Side-chain replacements in a minibinder against Cmr5

The starting design is an 88-residue minibinder of four helices, set against a helical face of the CRISPR type III-B/RAMP module-associated protein Cmr5 from Pseudomonadota. All structures are computed rather than measured, and whether a change strengthens, weakens or maintains binding is likewise a computational prediction.

Target sequence: MTTQNLPTMDQERARFALARIEAISKKDAVIQAEVRRYINGLPALIHMNGLGQAMAFYRSKSKGDDKKETSHKLIYDILGLWLCGKDSKGRIFSSSNDLLAAITQSDMQHYMAAQNEAQAVLEWLKKFAVALLATEEAKHE

Starting design: SSAASSPLERAIARANRRFAEGLQAGEYERAVRRLRRAVRRLKRLGEGASPEFRRAIRRAERTLRVIDRVDSSTSEGVEEAKRRYLGV

The predicted pose of the binder on its target:
Amino acid sequence: MTTQNLPTMDQERARFALARIEAISKKDAVIQAEVRRYINGLPALIHMNGLGQAMAFYRSKSKGDDKKETSHKLIYDILGLWLCGKDSKGRIFSSSNDLLAAITQSDMQHYMAAQNEAQAVLEWLKKFAVALLATEEAKHE
Amino acid sequence: SSAASSPLERAIARANRRFAEGLQAGEYERAVRRLRRAVRRLKRLGEGASPEFRRAIRRAERTLRVIDRVDSSTSEGVEEAKRRYLGV
Repeated sequence: MTTQNLPTMDQERARFALARIEAISKKDAVIQAEVRRYINGLPALIHMNGLGQAMAFYRSKSKGDDKKETSHKLIYDILGLWLCGKDSKGRIFSSSNDLLAAITQSDMQHYMAAQNEAQAVLEWLKKFAVALLATEEAKHE
Repeated sequence: SSAASSPLERAIARANRRFAEGLQAGEYERAVRRLRRAVRRLKRLGEGASPEFRRAIRRAERTLRVIDRVDSSTSEGVEEAKRRYLGV
């Protein structure tokens, strides 16, 4: 129904995901491989533990400077931009720009919508991560 | 149930914890293989076990079905995504 005049939501997810993964593809290969690995498992982690617990883990790992912490921060920020961003087509939360803060302030309907939307955009993030990101952990400089 | 969990309940709880830890560590494929093997073995050993054990097995089986669906969709969709959105 939306193909005639406006991009579908799924096309908006793909555009967003492509832009985010292309930016990551310019970073250090170790970061690329870690982001690819973490995104690969994140839908399952959200399914098991829920969006809130998964994002709390990612936020807890986002506070340092090492490559593993950078990779967690990148993913946390990507989902935050999509679900909370002022101009995001996937915006669910308006109460905060920080994803975990927004989740903890949300009612059940917004929380469930955000969890479903996170899963939907993660499908595109996984596809582009597989297509564009380094697959081998880089130990060489 | 009583205060003490059975060996089977402890085993499935351990398998689930190890799976979540593997996901957090970014060891997705290995974690999935390990969970699948553990669920298969424990399901066979736990015939007639407590309701708590059966619920934990069913939860793990649901997780594995979601995984299979998502992985199949990703594998099938990568080439289409390249054509449609990357211009290749």

Helices 1 to 3 of the binder gather around the target's stretch from Asn40 to Met48, while helix 4 lies against the target's Ala14, Trp124, Phe128 and Ala131. Between these areas, binder Asp71 forms a salt bridge with target Lys126. Each round makes replacements in the incumbent, the best binder so far, and is compared with it.

Round 1 changes Leu23 to Ile and Val70 to His. The helix 1 leucine rests on the target's Ala44 and Leu45, and the helix 3 valine on its Lys126. The variant ranks worse. Ile23 touches target Gly41 instead, while His70 meets target Pro43, Leu122 and Glu123 and hydrogen-bonds to Gln119. These gains may not repay the lost nonpolar packing, though neither replacement can be blamed alone.

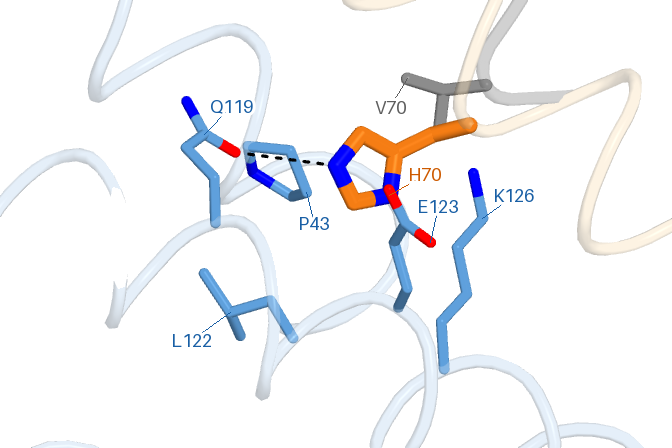
Val70 to His, with the old side chain in gray, the new one in orange and target Pro43, Gln119, Leu122, Glu123 and Lys126 in blue. Only one of the repeated predictions is pictured each time, with dashes for its possible hydrogen bonds; the text follows the consensus of the predictions, so the two can differ.

Round 2 takes the same positions, with the same contacts, and changes Leu23 to Met and Val70 to Glu. It underperforms badly in silico, and no reliable binding mode emerges. A flexible methionine may fit less snugly than leucine, or the new charge may be poorly accommodated.

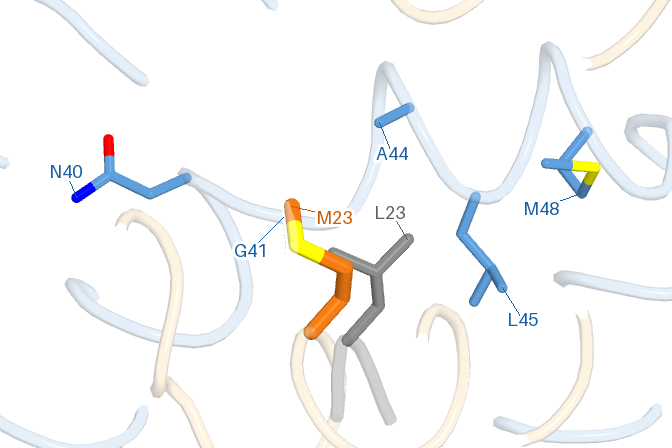
Leu23 to Met beside target Ala44, Leu45 and Met48.

In round 3, Tyr28 to Met accompanies Tyr85 to Arg. Tyr28, in helix 2, covers the target's Asn40 and Gly41, and Tyr85, in helix 4, touches its Ala14, Trp124 and Phe128. The pair is predicted to destabilize the complex greatly, leaving the binder's placement uncertain. Removing aromatic rings from separate parts of the interface at once may be too costly.

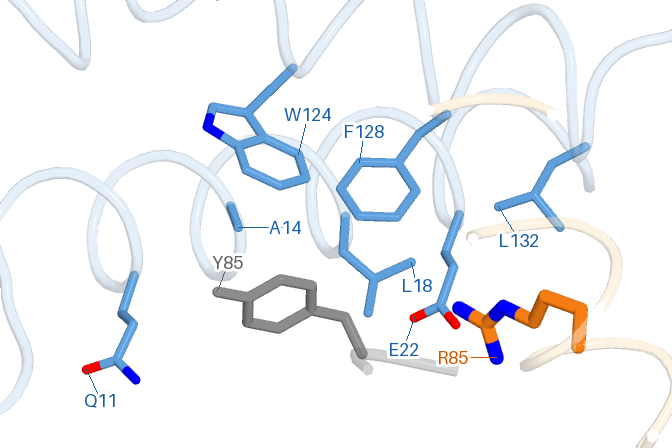
Tyr85 to Arg, overlaid on the incumbent's pose, near target Ala14, Trp124 and Phe128.

Round 4 combines Phe19 to Arg, Val70 to Ala and Lys82 to Leu, at positions touching the target's Met48, Lys126 and Ala131 respectively. The result ranks far worse, without a dependable model of the complex. Arginine is a poor substitute for a ring against methionine, and alanine offers less surface than valine, but the effects cannot be separated.

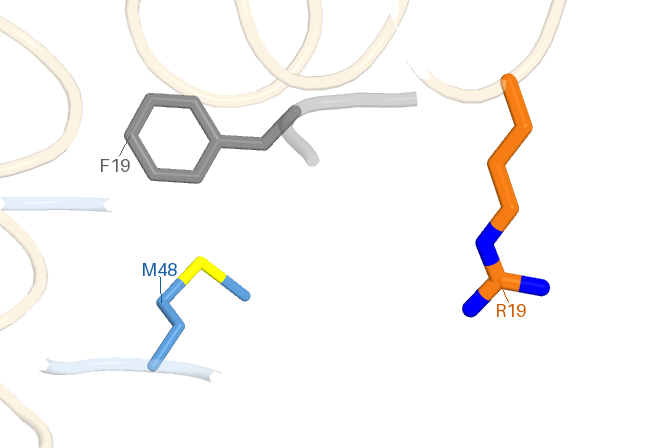
Phe19 to Arg, overlaid on the incumbent's pose, beside target Met48.

Round 5 makes a single replacement in helix 4, Lys82 to Ile, where the lysine lies against target Ala131. This variant falls far below the incumbent in silico and cannot be docked with confidence. A nonpolar residue would seem to suit that neighbor, and the contacts offer no explanation.

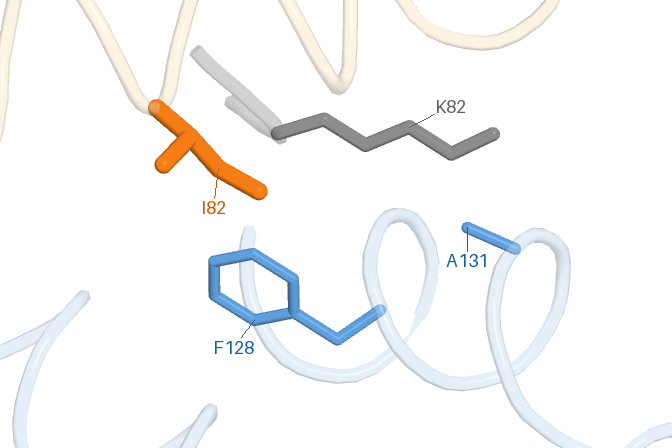
Lys82 to Ile near target Phe128 and Ala131.

Round 6 joins Lys82 to Ile with Val66 to Phe and Gly77 to Glu. Besides the lysine's contact with target Ala131, Val66 in helix 3 only grazes target His47, and Gly77 in helix 4 hardly reaches target Lys127. The combination outperforms the starting design by a wide margin in silico and becomes the incumbent. Phe66 packs against the target's Pro43, His47 and Gln119, Glu77 pairs with its Lys127, and Ile82 meets its Phe128. Binder Arg69 also gains a salt bridge with target Glu123, and binder Ala81 takes over from Tyr85 against target Trp124, while the target's Lys126 and Val130 lose contact with binder Thr74 and Val78. The ring plausibly fills space that valine left empty. Since Ile82 alone was harmful, the gain probably depends on one or both of its companions.

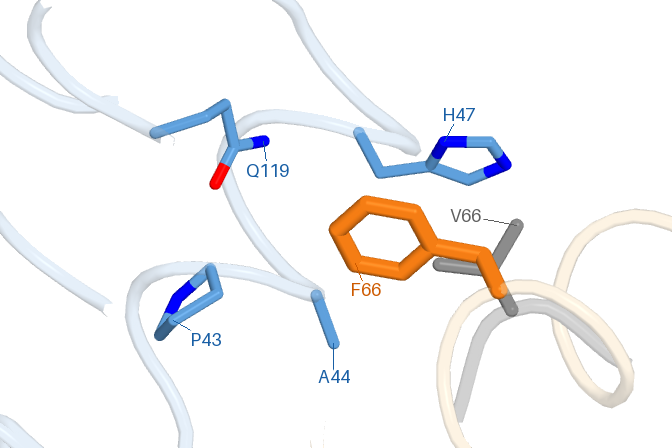
Val66 to Phe among target Pro43, Ala44, His47 and Gln119.

Round 7 tries Tyr85 to Arg by itself, with the tyrosine now resting on the target's Gln11 and Ala14. The ranking is essentially unchanged, and the incumbent stays. Arg85 keeps only the Gln11 contact, and binder Thr63 loses its packing against target His47. The ring appears dispensable here, which casts suspicion on Tyr28 to Met in round 3, although the background differs.

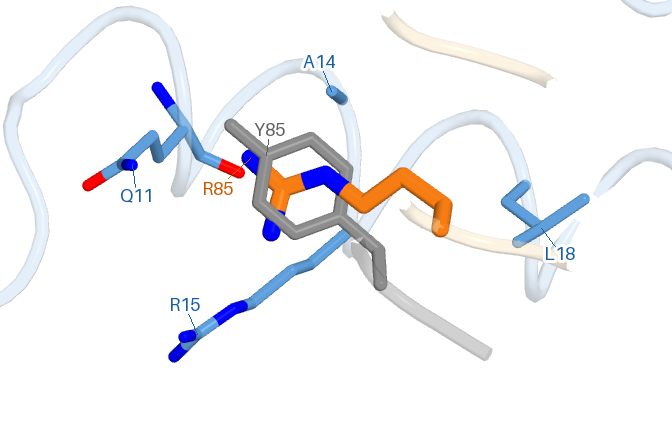
Tyr85 to Arg near target Gln11, Ala14, Arg15 and Leu18.

Round 8 pairs Phe66 to Ile with Tyr85 to Met, changing the residues that contact target Pro43, His47 and Gln119 and target Gln11 and Ala14. A large destabilization is predicted, with no trustworthy arrangement of the chains. Because position 85 has tolerated arginine, the likelier cause is isoleucine, which lacks the reach and flat face of phenylalanine.

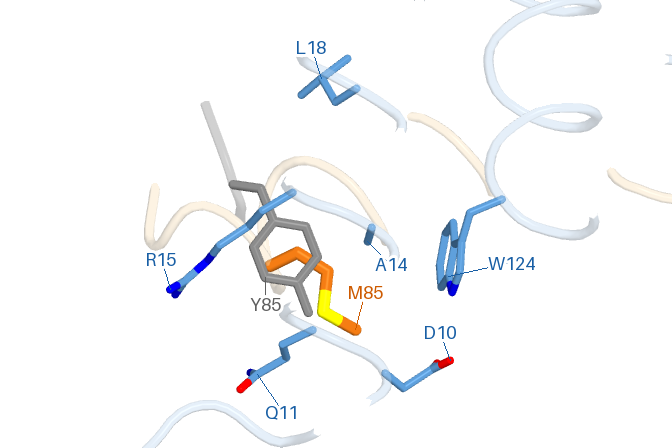
Tyr85 to Met near target Gln11, Ala14, Leu18 and Trp124.

Round 9 changes Arg30 to Lys and Leu35 to Tyr, both in helix 2 and neither in lasting contact with the target. The variant ranks better, and both replacements are carried forward. Lys30 still makes no regular contact, Tyr35 just brushes target Met48, and binder Thr63 gains a hydrogen bond to target His47. A small adjustment of the helical bundle may be responsible, but the direct contacts explain little.

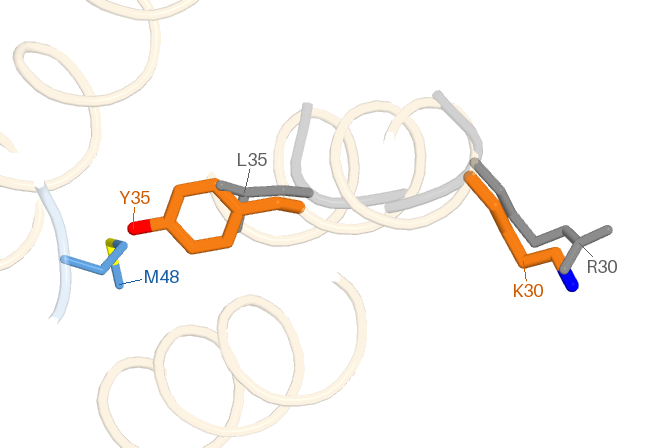
Leu35 to Tyr and Arg30 to Lys, with target Met48.

In round 10 the replacement is Gln24 to Met, in helix 1, where glutamine lies on the target's Leu45 and Phe57. The variant performs on a par with the incumbent in silico and is not adopted. Methionine touches the same residues, suggesting that a side chain of this length serves with or without a polar tip.

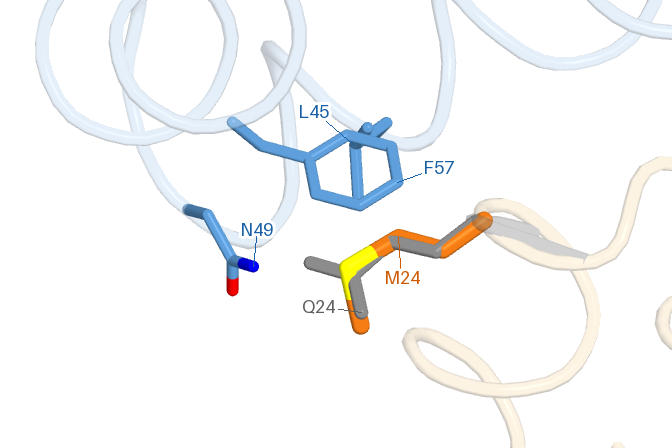
Gln24 to Met beside target Leu45, Asn49 and Phe57.

Round 11 introduces Tyr28 to Arg, Phe66 to Leu and Asp71 to Phe. Tyr28 covers target Asn40 and Gly41 and by now hydrogen-bonds to target Lys126, which is also the salt-bridge partner of Asp71; Phe66 occupies its site by target Pro43 and His47. The design ranks far worse and finds no convincing position on the target. Lys126 would lose both polar partners and gain a positive neighbor, which could compound the loss of the Phe66 ring.

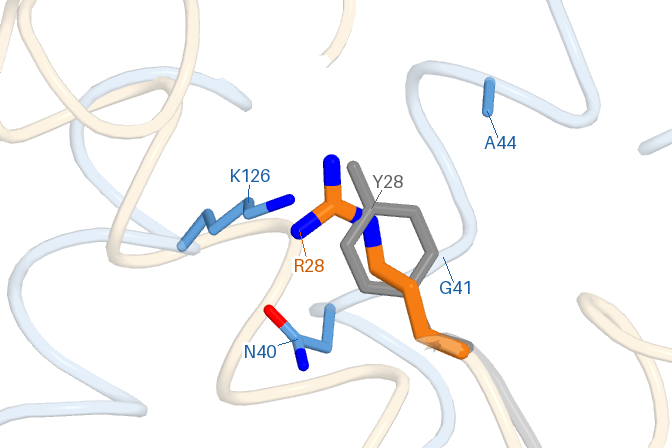
Tyr28 to Arg, overlaid on the incumbent's pose, near target Asn40, Gly41 and Lys126.

Round 12 combines Gln24 to Met, over target Leu45 and Phe57, with Phe66 to Gln, against target Pro43, His47 and Gln119. It underperforms severely in silico. Met24 keeps its contacts, but Gln66 merely skims His47. Binder Thr63 leaves target Met48, while binder Phe19 and Val70 pick up target Ala44 and Glu123. As Met24 was neutral alone, the loss points to position 66, where a polar amide apparently cannot supply the ring's packing.

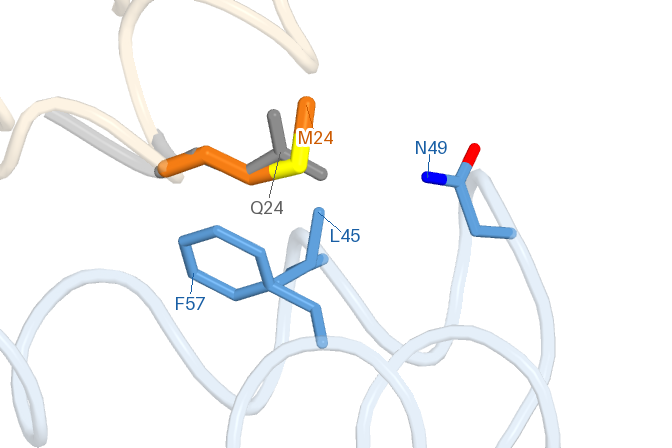
Gln24 to Met with target Leu45, Asn49 and Phe57.

Round 13 makes the replacements Tyr28 to Lys, Thr63 to Tyr and Phe66 to Asn. The aromatic residues hold the contacts just described, and Thr63, in helix 3, touches target Met48 and hydrogen-bonds to target His47. The predicted complex is much less stable, and its geometry is unresolved. Losing both rings could suffice, and a bulky tyrosine may also crowd the threonine's site.

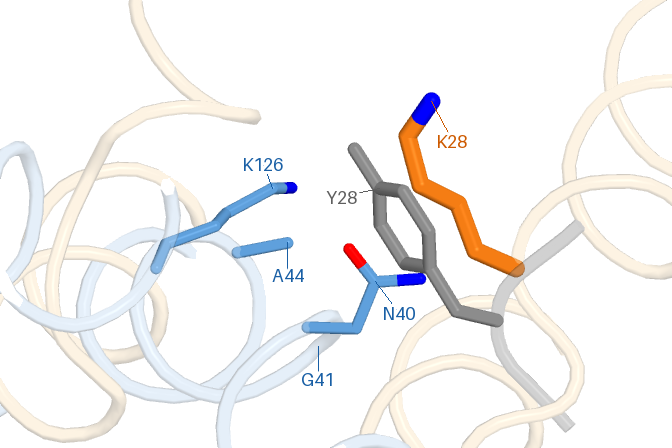
Tyr28 to Lys, overlaid on the incumbent's pose, near target Asn40, Gly41 and Lys126.

Round 14 changes Tyr28 to Trp, at the site by target Asn40, Gly41 and Lys126, and Arg84 to Gln, where the helix 4 arginine lightly touches target Gln11. The variant ranks far worse. Trp28 still covers Asn40 and Gly41 but makes no hydrogen bond to Lys126, and Gln84 has no persistent contact. An aromatic ring alone may be insufficient at position 28, though the second replacement could share the blame.

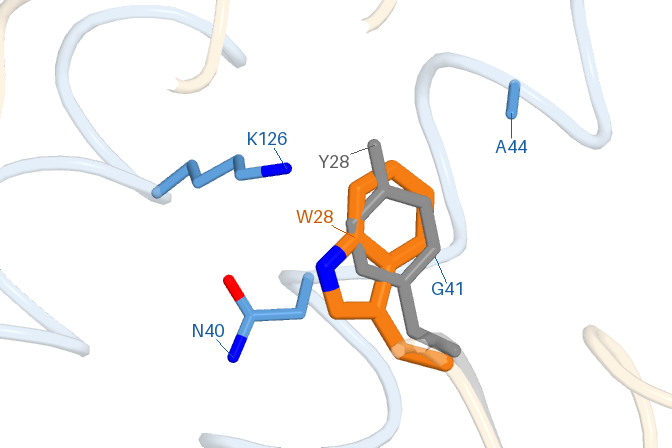
Tyr28 to Trp against target Asn40, Gly41, Ala44 and Lys126.

Round 15 tests Tyr28 to Asn alone, at that same site over target Asn40 and Gly41. The replacement is predicted to destabilize the complex. Asn28 hydrogen-bonds to the backbone of target Arg37 but gives up the tyrosine's packing and its bond to Lys126. Binder Leu86 also displaces Tyr85 at target Ala14. Tyrosine probably suits position 28 because its ring can lie over the glycine while its hydroxyl reaches the lysine.

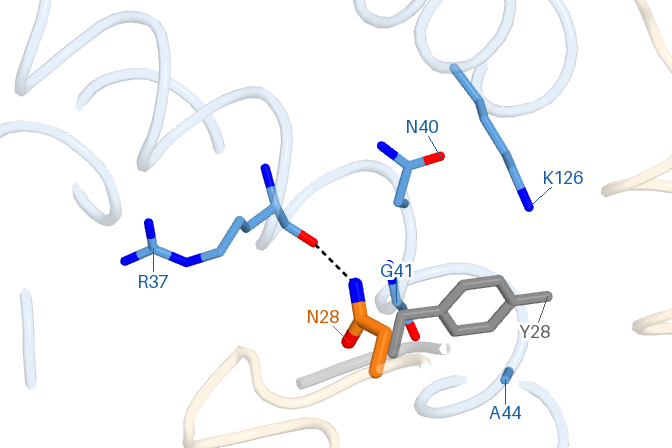
Tyr28 to Asn near target Arg37, Asn40, Gly41 and Lys126.

Round 16 applies Ser6 to Asp, Ile82 to Lys and Val88 to Asp. Ser6 and Val88 lie in loops without stable target contacts, whereas Ile82 now packs against the target's Leu18, Phe128 and Leu132. The variant ranks about level, so the incumbent is retained. Neither aspartate engages the target, and Lys82 only grazes Leu132. Binder Tyr85 shifts from target Gln11 and Ala14 to Leu18, and binder Leu86 reaches Leu132. These neighbors may compensate, making isoleucine optional.

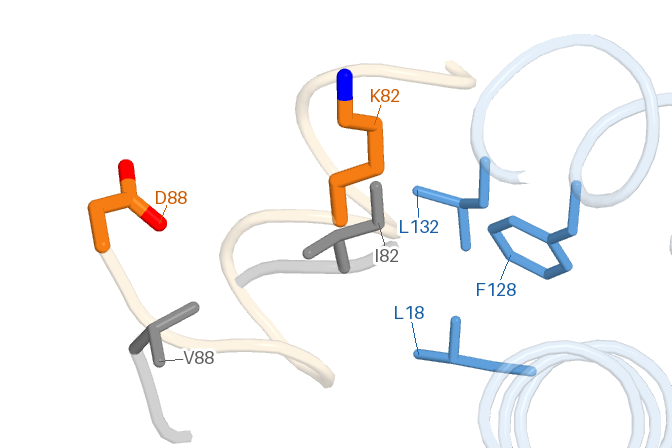
Ile82 to Lys and Val88 to Asp, with target Leu18, Phe128 and Leu132.

Round 17 changes Leu86 to Arg in the loop after helix 4, where leucine touches target Leu18. The variant outperforms the incumbent in silico and takes its place. Arg86 forms a salt bridge with target Glu22, while binder Val70 gains contact with target Glu123 and binder Ser73 hydrogen-bonds to target Lys127. At this edge of the interface, a complementary charge seems worth more than the leucine's packing.

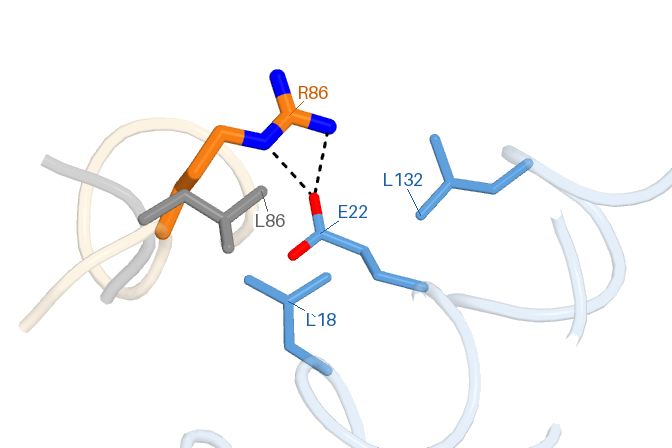
Leu86 to Arg near target Leu18, Glu22 and Leu132.

Round 18 combines Phe19 to Tyr, Tyr28 to Ile and Tyr35 to Val. Phe19 rests on target Met48, which Tyr35 lightly brushes, and Tyr28 contacts target Asn40, Gly41 and Lys126. This design ranks far worse, with no credible bound structure. Isoleucine has neither ring nor hydroxyl, consistent with the other losses at position 28, but the changes around Met48 may contribute.

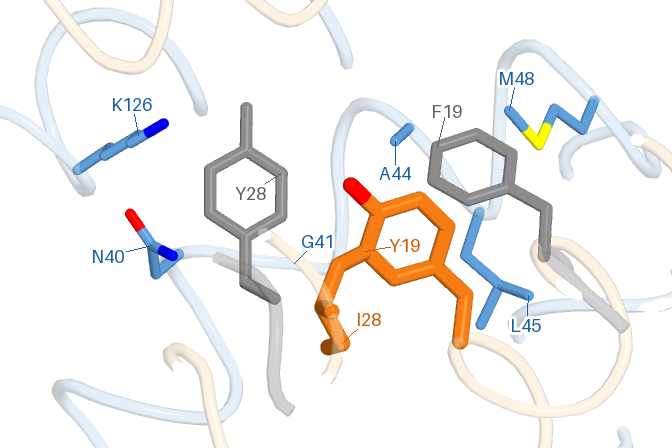
Tyr28 to Ile and Phe19 to Tyr near target Asn40, Gly41, Met48 and Lys126.

The best design overall is that of round 17, which ranks far better than the start and has a confidently modelled interface. It carries Arg30 to Lys, Leu35 to Tyr, Val66 to Phe, Gly77 to Glu, Lys82 to Ile and Leu86 to Arg.

Final design: SSAASSPLERAIARANRRFAEGLQAGEYEKAVRRYRRAVRRLKRLGEGASPEFRRAIRRAERTLRFIDRVDSSTSEEVEEAIRRYRGV

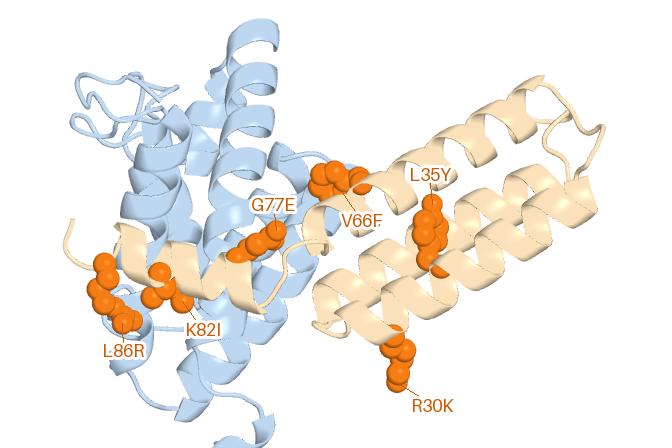
The final complex, with the target in pale blue, the binder in pale orange and side chains that differ from the start as orange spheres.

For this target, the predictions favor phenylalanine at binder position 66, against target Pro43, His47 and Gln119, and tyrosine at 28, spanning target Asn40, Gly41 and Lys126. Around these, the modelled interface keeps nonpolar Phe19, Leu23 and Ile67 on the target's Ala44, Leu45 and Met48, with Thr63 bonded to its His47, although none of these binder positions is tested alone. Complementary charges complete the site: binder Arg86 with target Glu22, which has the most direct support, Arg69 with Glu123, and Asp71 with Lys126. Position 24 accepts glutamine or methionine, and once the round 6 replacements are present, 82 and 85 tolerate long basic side chains. The predictions argue against aliphatic or amide residues at 66, against replacing Tyr28, and against assuming that a more hydrophobic residue at 82 will help by itself.